# Designing a minibinder for a DjlA N-terminal domain-containing protein

The target is a bacterial co-chaperone DjlA N-terminal domain-containing protein.

Target sequence: MFEYLRKIFSDITPSPENTAAGSSNINKNKKVEIAACALFIEMAKADGEFSDDERDFIISEMKNTFNLGEEYVNELITLAEERVKQSVSLYEFTGVINTTFTQEEKLELIESLWRLIYKDKKLSEYEDHLMKRIAGTMNVEHKQIINAKLWVKQQMGLG

Starting binder: SNMAKQIAADIGETKELIEIGENVEIRNIEAIIANRIAEKHLRKMGKKGAKELKKTEKFRKTSEAHLKLATAIVKGLKQFLAALQALQ

Predicted complex (target, then binder):
């Protein structure tokens, strides 16, 4: 079994010499970029449709967090949407964040998620539950989640 | 016992395969993104880019199929890992 799966993985790894893009850089941060983007999309879709305004917000947050170009982020979001549709578990994404981000980086991500939620000036019960699941699987304490919420509400002029 | 040692060894090999498979996913993701960007630029070239566009689209579609397969295998491996860990 193990040798057979190694063969399959070898056969389906793109060859650098055959890629039209020409990129051969392997960046372990790519896992976390996809995971973070997927978490934003999960939160944005909590009320149903993923709006253009929410997409623009996610683009801005991804560019600032990872210092990425807008063209790259647009294609990253498209791909992350596809992966969210295929996923049965939030842990696929939060697990990557937990092993890759420092506590400070996790708190910044939580603040960005609160900003996305309060962009519409409303917190739904589903969004609140989803935030608790996300932060809990990233080993962020409840008091830190609440402090980030209050901080974001204050910065956005929400009481 | 020999059973406990074999389970521990299988856990180790399964974790290694998950890491390999996740790297395969990343490589295919990068290929898909890079090719989608290239396709947008080639479409702007009109007829001048048509042959290269067709070639690029074919490669991207292959990478999309390979990503889907790698994702399915990694998911199965994670389920297998959980089952092995429950036997400890």
């Amino acid at each position: 079994m193990f040798e057979y799966l190694r063969k399959i993985f070898s056969d389906i790894t793109p060859s650098p010499e055959n890629t039209a893009a020409g990129s051969s850089n392997i960046n372990k941060n790519k896992k976390v970029e996809i995971a973070a983007c997927a978490l934003f999309i999960e939160m944005a879709k909590a009320d149903g449709e993923f709006s253009d305004d929410e997409r623009d917000f996610i683009i801005s947050e991804m560019k600032n967090t990872f210092n990425l170009g807008e063209e790259y982020v647009n294609e990253l979001i498209t791909l992350a949407e596809e992966r969210v549709k295929q996923s049965v578990s939030l842990y696929e994404f939060t697990g990557v964040i937990n092993t890759t981000f420092t506590q400070e980086e996790k708190l910044e991500l939580i603040e960005s998620l609160w900003r996305l939620i309060y962009k519409d000036k409303k917190l739904s019960e589903y969004e609140d539950h989803l935030m608790k699941r996300i932060a809990g699987t990233m080993n962020v304490e409840h008091k830190q989640i609440i402090n980030a919420k209050l901080w974001v509400k204050q910065q956005m002029g929400l009481g | 016992s020999n059973m406990a040692k074999q389970i521990a060894a299988d856990i180790g090999e399964t974790k290694e395969l998950i890491e390999i498979g996740e790297n395969v996913e990343i490589r295919n993701i990068e290929a898909i993104i890079a090719n989608r960007i290239a396709e947008k630029h080639l479409r702007k070239m009109g007829k001048k880019g048509a042959k290269e566009l067709k070639k690029t689209e074919k490669f991207r579609k292959t990478s999309e199929a390979h990503l889907k397969l790698a994702t399915a295998i990694v998911k199965g491996l994670k389920q297998f890992l959980a089952a092995l860990q429950a036997l400890q």

All structures and binding outcomes here are computed predictions, not measurements.

## 1. p.Phe59Ala and p.Leu77Ile

The predicted effect of p.Phe59Ala with p.Leu77Ile, judged against the starting design, is neutral. Binder position 59 loses its contact with target Asn18, while Ile77 still covers target Leu5 and Phe9. The Asn18 contact seems dispensable. The start remains the incumbent.

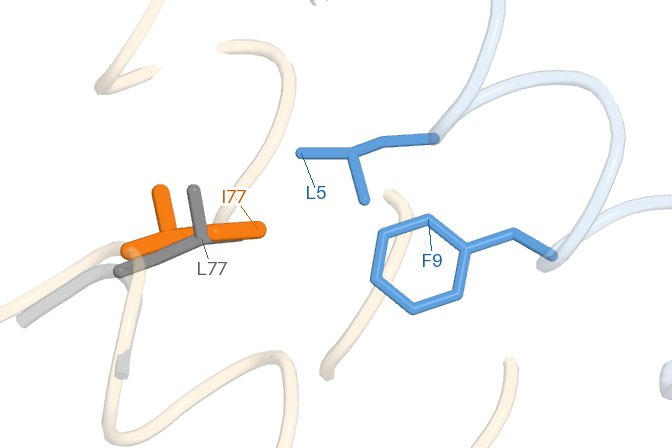
p.Leu77Ile beside target Leu5 and Phe9, with the old side chain gray, the new one orange and target residues blue. Throughout, dashed lines are the polar contacts of just the one model drawn; a bond that most other predictions lack is treated as absent in the text.

## 2. p.Ile20Leu and p.His41Leu

The p.Ile20Leu, p.His41Leu variant shows poorer predicted binding. In the binder's first helix, Leu20 keeps target Phe9 and also reaches Arg6, but Leu41 cannot make histidine's hydrogen bond to target Glu71. Either change could be responsible, and neither is kept.

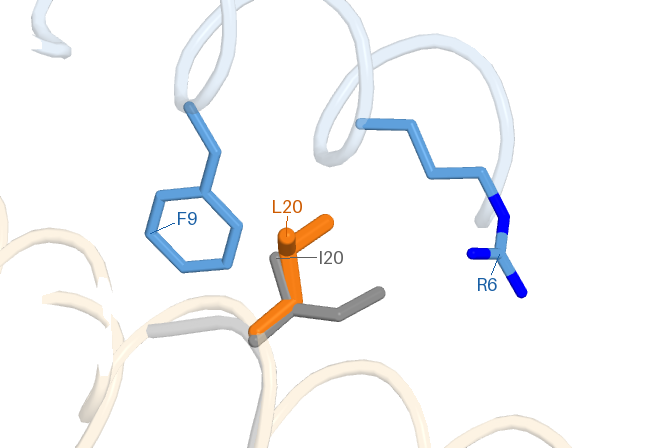
p.Ile20Leu with target Arg6 and Phe9.

## 3. p.Asn28Trp and p.Ala70Phe

Together, p.Asn28Trp and p.Ala70Phe seem to hurt predicted binding. Trp28 retains the hydrogen bond to the backbone of target Ile12 and spreads over Ile12, Thr13 and Pro14. Phe70 meets target Phe9 and Ile12, which binder Val24 now loses. The large rings may be displacing existing packing, and the incumbent stands.

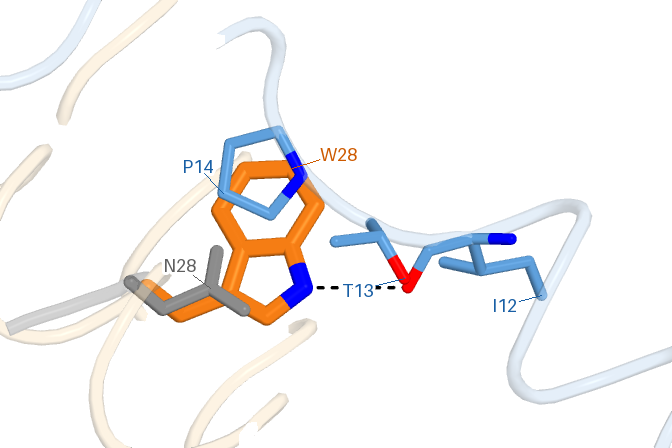
p.Asn28Trp with target Ile12, Thr13 and Pro14.

## 4. p.Asn35Tyr and p.Lys40Tyr

Combining p.Asn35Tyr and p.Lys40Tyr is likely a setback in the model. Tyr35 gains a hydrogen bond to target Asn18, but uncharged Tyr40 gives up lysine's salt bridge to target Glu75. Binder Glu22 and Thr71 also lose their polar links to target Lys31 and Arg83. Both changes are dropped.

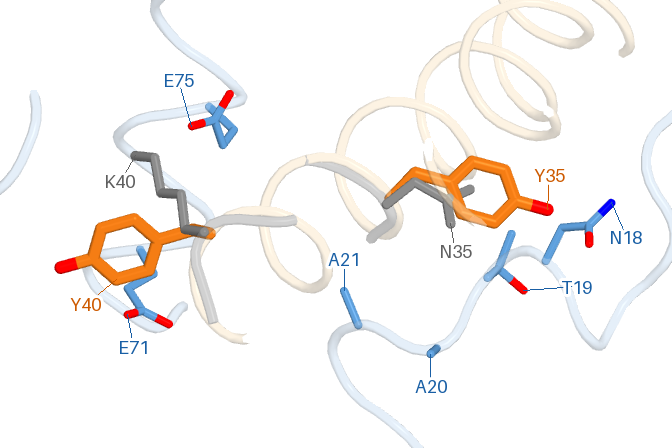
p.Asn35Tyr and p.Lys40Tyr with target Asn18, Thr19, Ala20, Ala21, Glu71 and Glu75.

## 5. p.Gly21Met and p.Phe59Arg

Introduced into this binder, p.Gly21Met and p.Phe59Arg impair predicted binding. Met21 rests against target Phe9, which glycine only grazed, and Arg59 finds no stable partner. Binder Val24 loses target Phe9 and Leu77 loses target Leu5, which may reflect crowding by the methionine. The incumbent stays.

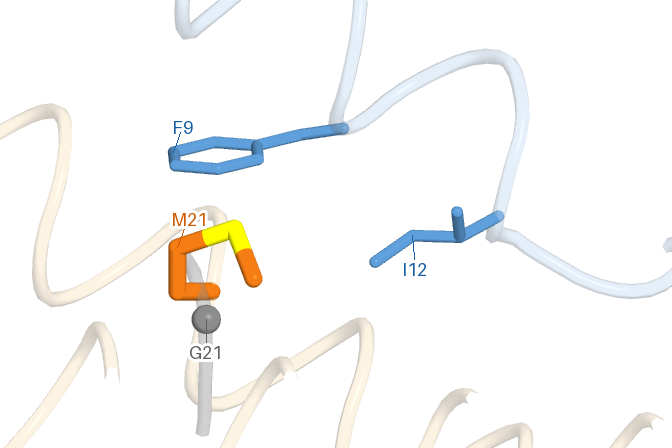
p.Gly21Met with target Phe9 and Ile12.

## 6. p.Arg27Gln and p.Phe59Lys

The p.Arg27Gln, p.Phe59Lys mutant is expected to bind more avidly than the incumbent. Arg27 lay across target Thr13, Pro14 and Ile26; the shorter Gln27 keeps only Pro14, and Lys59 just brushes target Asn18. Binder Glu30, however, gains packing and a hydrogen bond with target Tyr72, a possible source of the benefit. This design becomes the incumbent, carrying both changes forward.

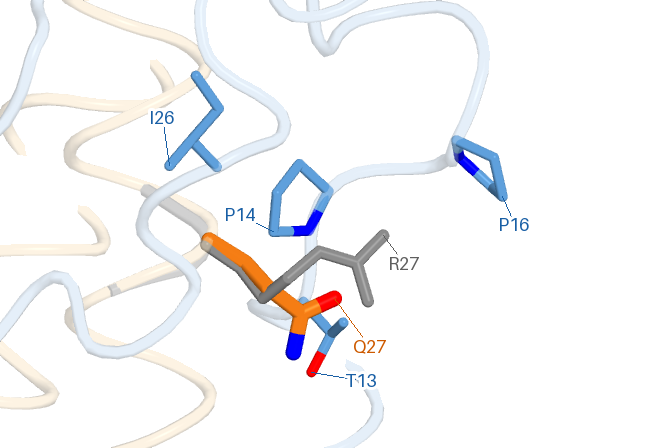
p.Arg27Gln with target Thr13, Pro14, Pro16 and Ile26.

## 7. p.Asn23Asp and p.Val74Ile

The computed effect of p.Asn23Asp with p.Val74Ile is roughly neutral. Binder position 23 has no lasting target contact with either side chain, and position 74 only skims target Phe9 before and after. Such conservative changes at the interface margin appear to matter little, and they are not kept.

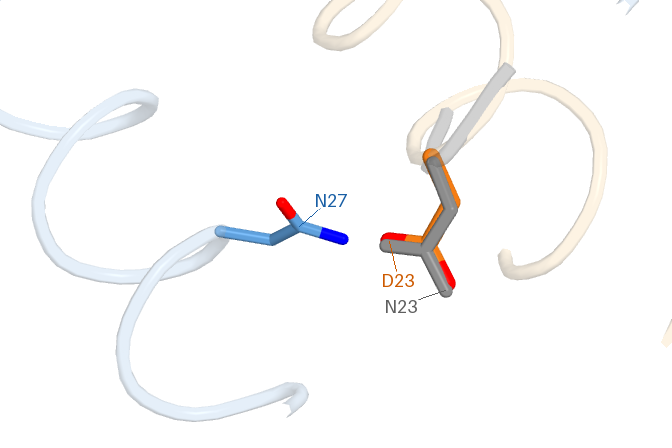
p.Asn23Asp with target Asn27.

## 8. p.Ile33Ala and p.Ala70Tyr

The p.Ile33Ala, p.Ala70Tyr variant shows weaker predicted binding. Binder Ile33 spans target Tyr72, Glu75, Leu76 and Leu79, whereas alanine reaches only Tyr72. Tyr70 meets target Phe9 and Ile12, and binder Val24 again loses Phe9, as it did alongside Phe70. Both lost packing and crowding are plausible causes. The incumbent holds.

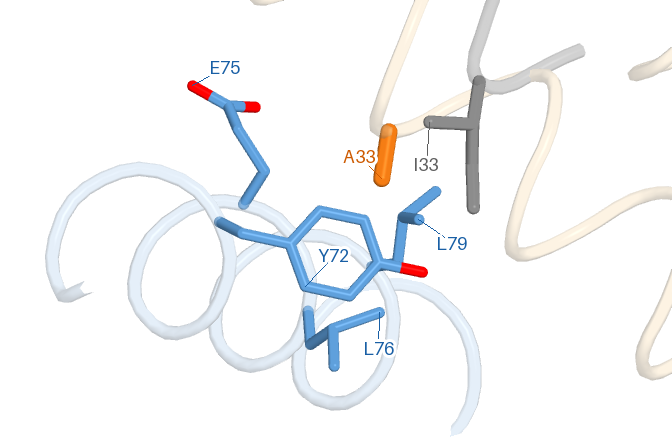
p.Ile33Ala with target Tyr72, Glu75, Leu76 and Leu79.

## 9. p.Leu17Phe and p.Ile33Ser

Together, p.Leu17Phe and p.Ile33Ser seem to hurt predicted binding badly. Phe17 touches the same target residues as leucine (Phe2, Leu5, Arg6 and Phe9), but nearby binder Glu13 loses its salt bridge to Arg6. Small, polar Ser33 reaches only target Glu71 and Tyr72, again suggesting that this position needs hydrophobic bulk. Neither change survives.

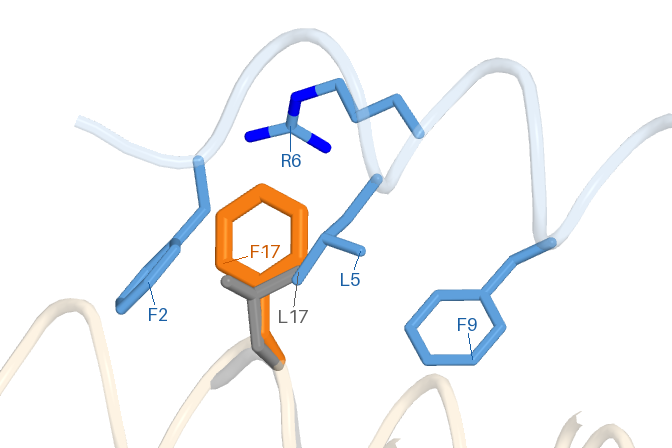
p.Leu17Phe with target Phe2, Leu5, Arg6 and Phe9, the old binder laid onto the new pose.

## 10. p.Glu22Leu and p.Leu67Arg

Pairing p.Glu22Leu with p.Leu67Arg is likely a major setback in the model. Leu22 forfeits the salt bridge to target Lys31. Binder Leu67 lay lightly against target Leu79 and Arg83; Arg67 holds neither, and binder Thr71 loses its hydrogen bond to Arg83. Repulsion between the two arginines may contribute. The incumbent stays.

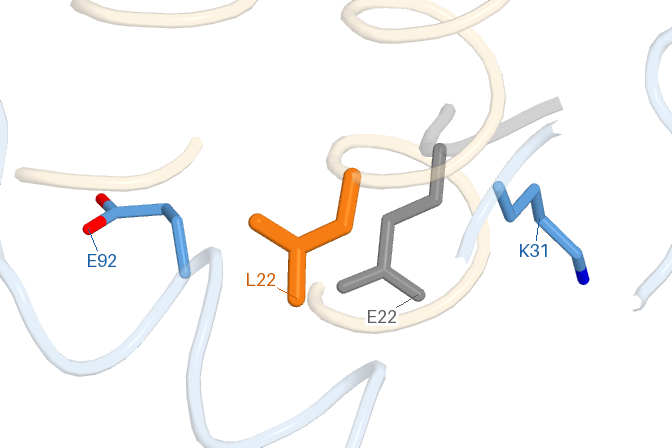
p.Glu22Leu with target Lys31 and Glu92.

## 11. p.Glu30Asp and p.Leu69Ile

Introduced together, p.Glu30Asp and p.Leu69Ile improve predicted binding. The shorter Asp30 keeps the hydrogen bond to target Tyr72 and now sits against target Ile26 instead of Lys30. In the second helix, Ile69 contacts target Ile12 as leucine did. Binder Ile26 also gains target Phe93, hinting at a snugger fit, though neither change can be credited alone. Both enter the new incumbent.

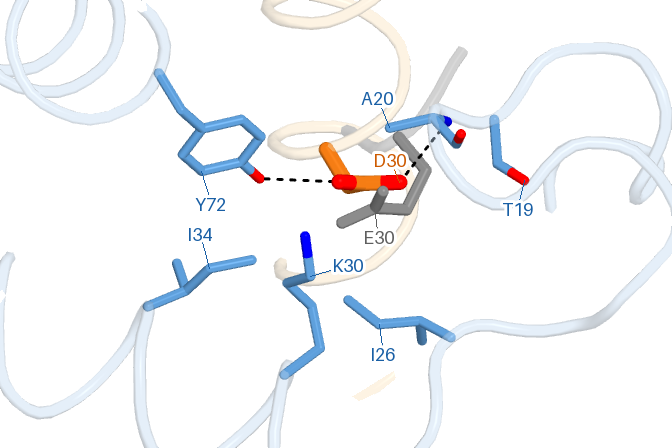
p.Glu30Asp with target Ile26, Lys30, Tyr72 and their neighbors.

## 12. p.Asp10His and p.Ile32Leu

The p.Asp10His, p.Ile32Leu mutant is predicted to bind less avidly than the incumbent. His10 loosens the contact with target Phe2, while Leu32 firms up one with target Leu79. Binder Ile26 loses target Ile34 and Phe93, which may outweigh contacts gained elsewhere. The changes are discarded.

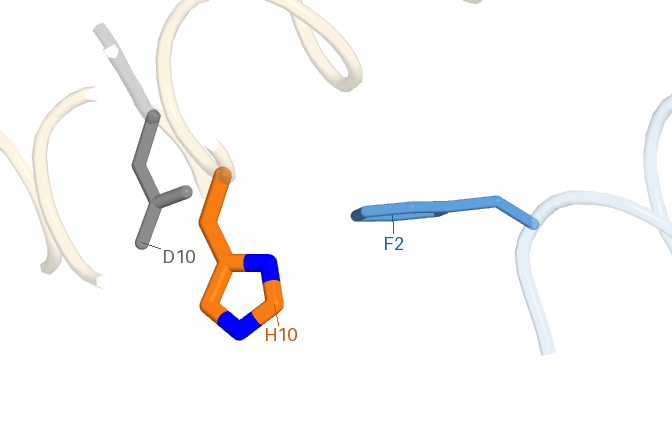
p.Asp10His with target Phe2.

## 13. p.Glu19Asp and p.Asp30Leu

The effect of p.Glu19Asp with p.Asp30Leu is a reduction in predicted binding. The shortened Asp19 no longer reaches target Thr99. Leu30 leans on target Lys30 but cannot hydrogen-bond to target Tyr72, consistent with a preference for a polar acceptor here. The incumbent remains.

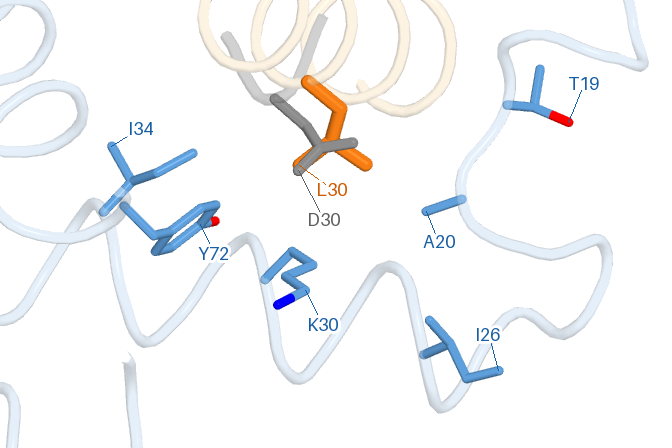
p.Asp30Leu with target Ile26, Lys30, Tyr72 and their neighbors.

## 14. p.Arg36Glu and p.Lys40Ala

The p.Arg36Glu, p.Lys40Ala variant shows much poorer predicted binding. Binder Arg36 and Lys40 formed salt bridges with target Glu82 and Glu75, respectively. Both bridges vanish and the binder shifts position, probably because an acid and an alanine cannot complement this acidic face. Neither change is kept.

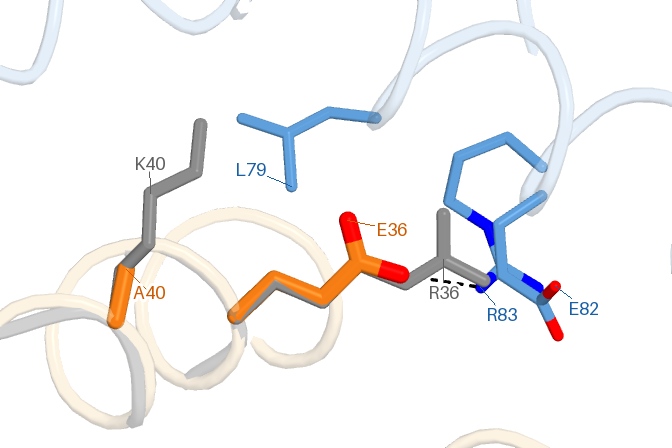
p.Arg36Glu and p.Lys40Ala with target Leu79, Glu82 and Arg83, the old binder laid onto the new pose.

## 15. p.Ile20Met and p.Lys40Ile

Together, p.Ile20Met and p.Lys40Ile seem to hurt predicted binding severely. Met20, like Leu20 earlier, adds target Arg6 to its Phe9 contact, while Ile40 loses the salt bridge to target Glu75. Every replacement of binder Lys40 has fared poorly, suggesting that its charge matters, although each came with a second change. The incumbent stands.

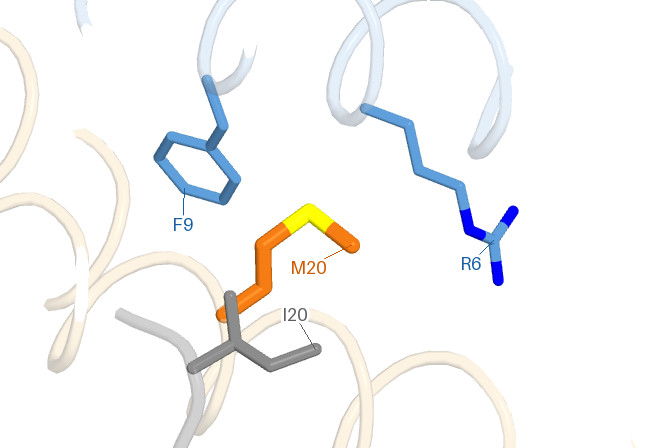
p.Ile20Met with target Arg6 and Phe9.

## 16. p.Leu17Thr and p.Lys78Val

Combining p.Leu17Thr and p.Lys78Val is likely a severe setback, with no reliable binding arrangement predicted. In the incumbent, Leu17 nestles among target Phe2, Leu5, Arg6 and Phe9, and Lys78 holds target Glu92 by a salt bridge and a backbone hydrogen bond. Threonine is smaller and more polar than leucine, and valine is uncharged, so two anchors may fail at once. Both changes are dropped.

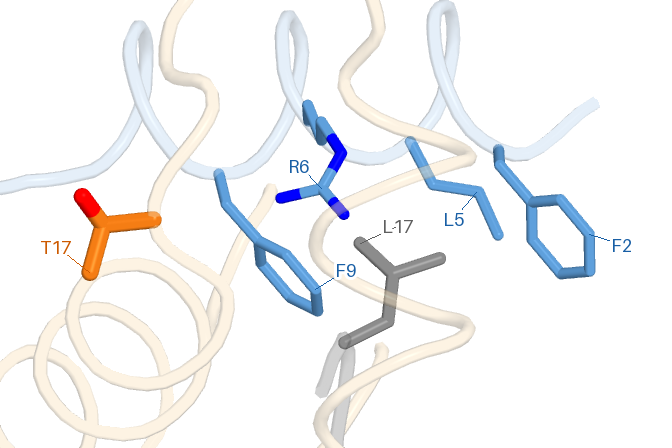
p.Leu17Thr with target Phe2, Leu5, Arg6 and Phe9, the variant laid onto the earlier design's pose.

## 17. p.Glu22Leu and p.Phe80Tyr

Introduced into this binder, p.Glu22Leu and p.Phe80Tyr have essentially no effect on predicted binding. Leu22 settles against target Glu92 and Phe93, and Tyr80 keeps target Phe2 but loses Met1. Binder Glu22 has no Lys31 salt bridge to lose in this incumbent, so the drop in design 10 could reflect either that bridge or p.Leu67Arg. The incumbent is retained.

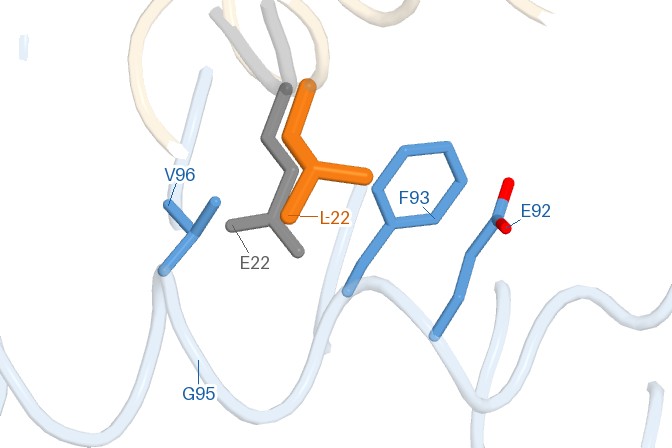
p.Glu22Leu with target Glu92, Phe93, Gly95 and Val96.

## What this target wants

The best design is design 11, carrying p.Arg27Gln, p.Glu30Asp, p.Phe59Lys and p.Leu69Ile. Its interface is confidently modelled, and its predicted binding is far better than the start's.

Final binder: SNMAKQIAADIGETKELIEIGENVEIQNIDAIIANRIAEKHLRKMGKKGAKELKKTEKKRKTSEAHLKIATAIVKGLKQFLAALQALQ

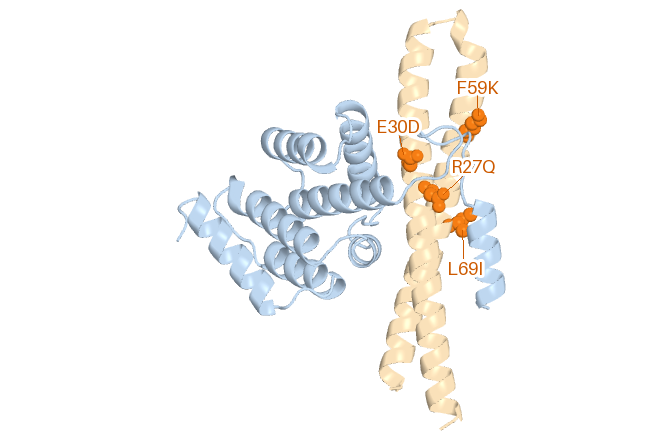
The final complex, with the target pale blue, the binder pale orange and side chains that differ from the start as orange spheres.

Because changes came in pairs, preferences at single positions are inferences. The predictions favor medium-sized aliphatic side chains against the target's N-terminal helix, around Phe2, Leu5, Phe9 and Ile12: binder Leu17, Ile20, Val24, Ile69, Ile73 and Leu77. They also favor binder Ile33 against target Tyr72 and Leu76, with binder Ile26 and Ile29 reaching target Phe93.

Around this packing, the favored design pairs positive binder Arg36, Lys40 and Lys78 with target Glu82, Glu75 and Glu92. Binder Asp30, Asn28 and Thr71 supply hydrogen bonds to target Tyr72, the Ile12 backbone and Arg83.

The predictions argue against removing those positive charges, shrinking binder residue 33, making 30 hydrophobic, replacing Leu17 with phenylalanine or threonine, or adding bulk at 21, 28 or 70, where new contacts came with the loss of existing ones.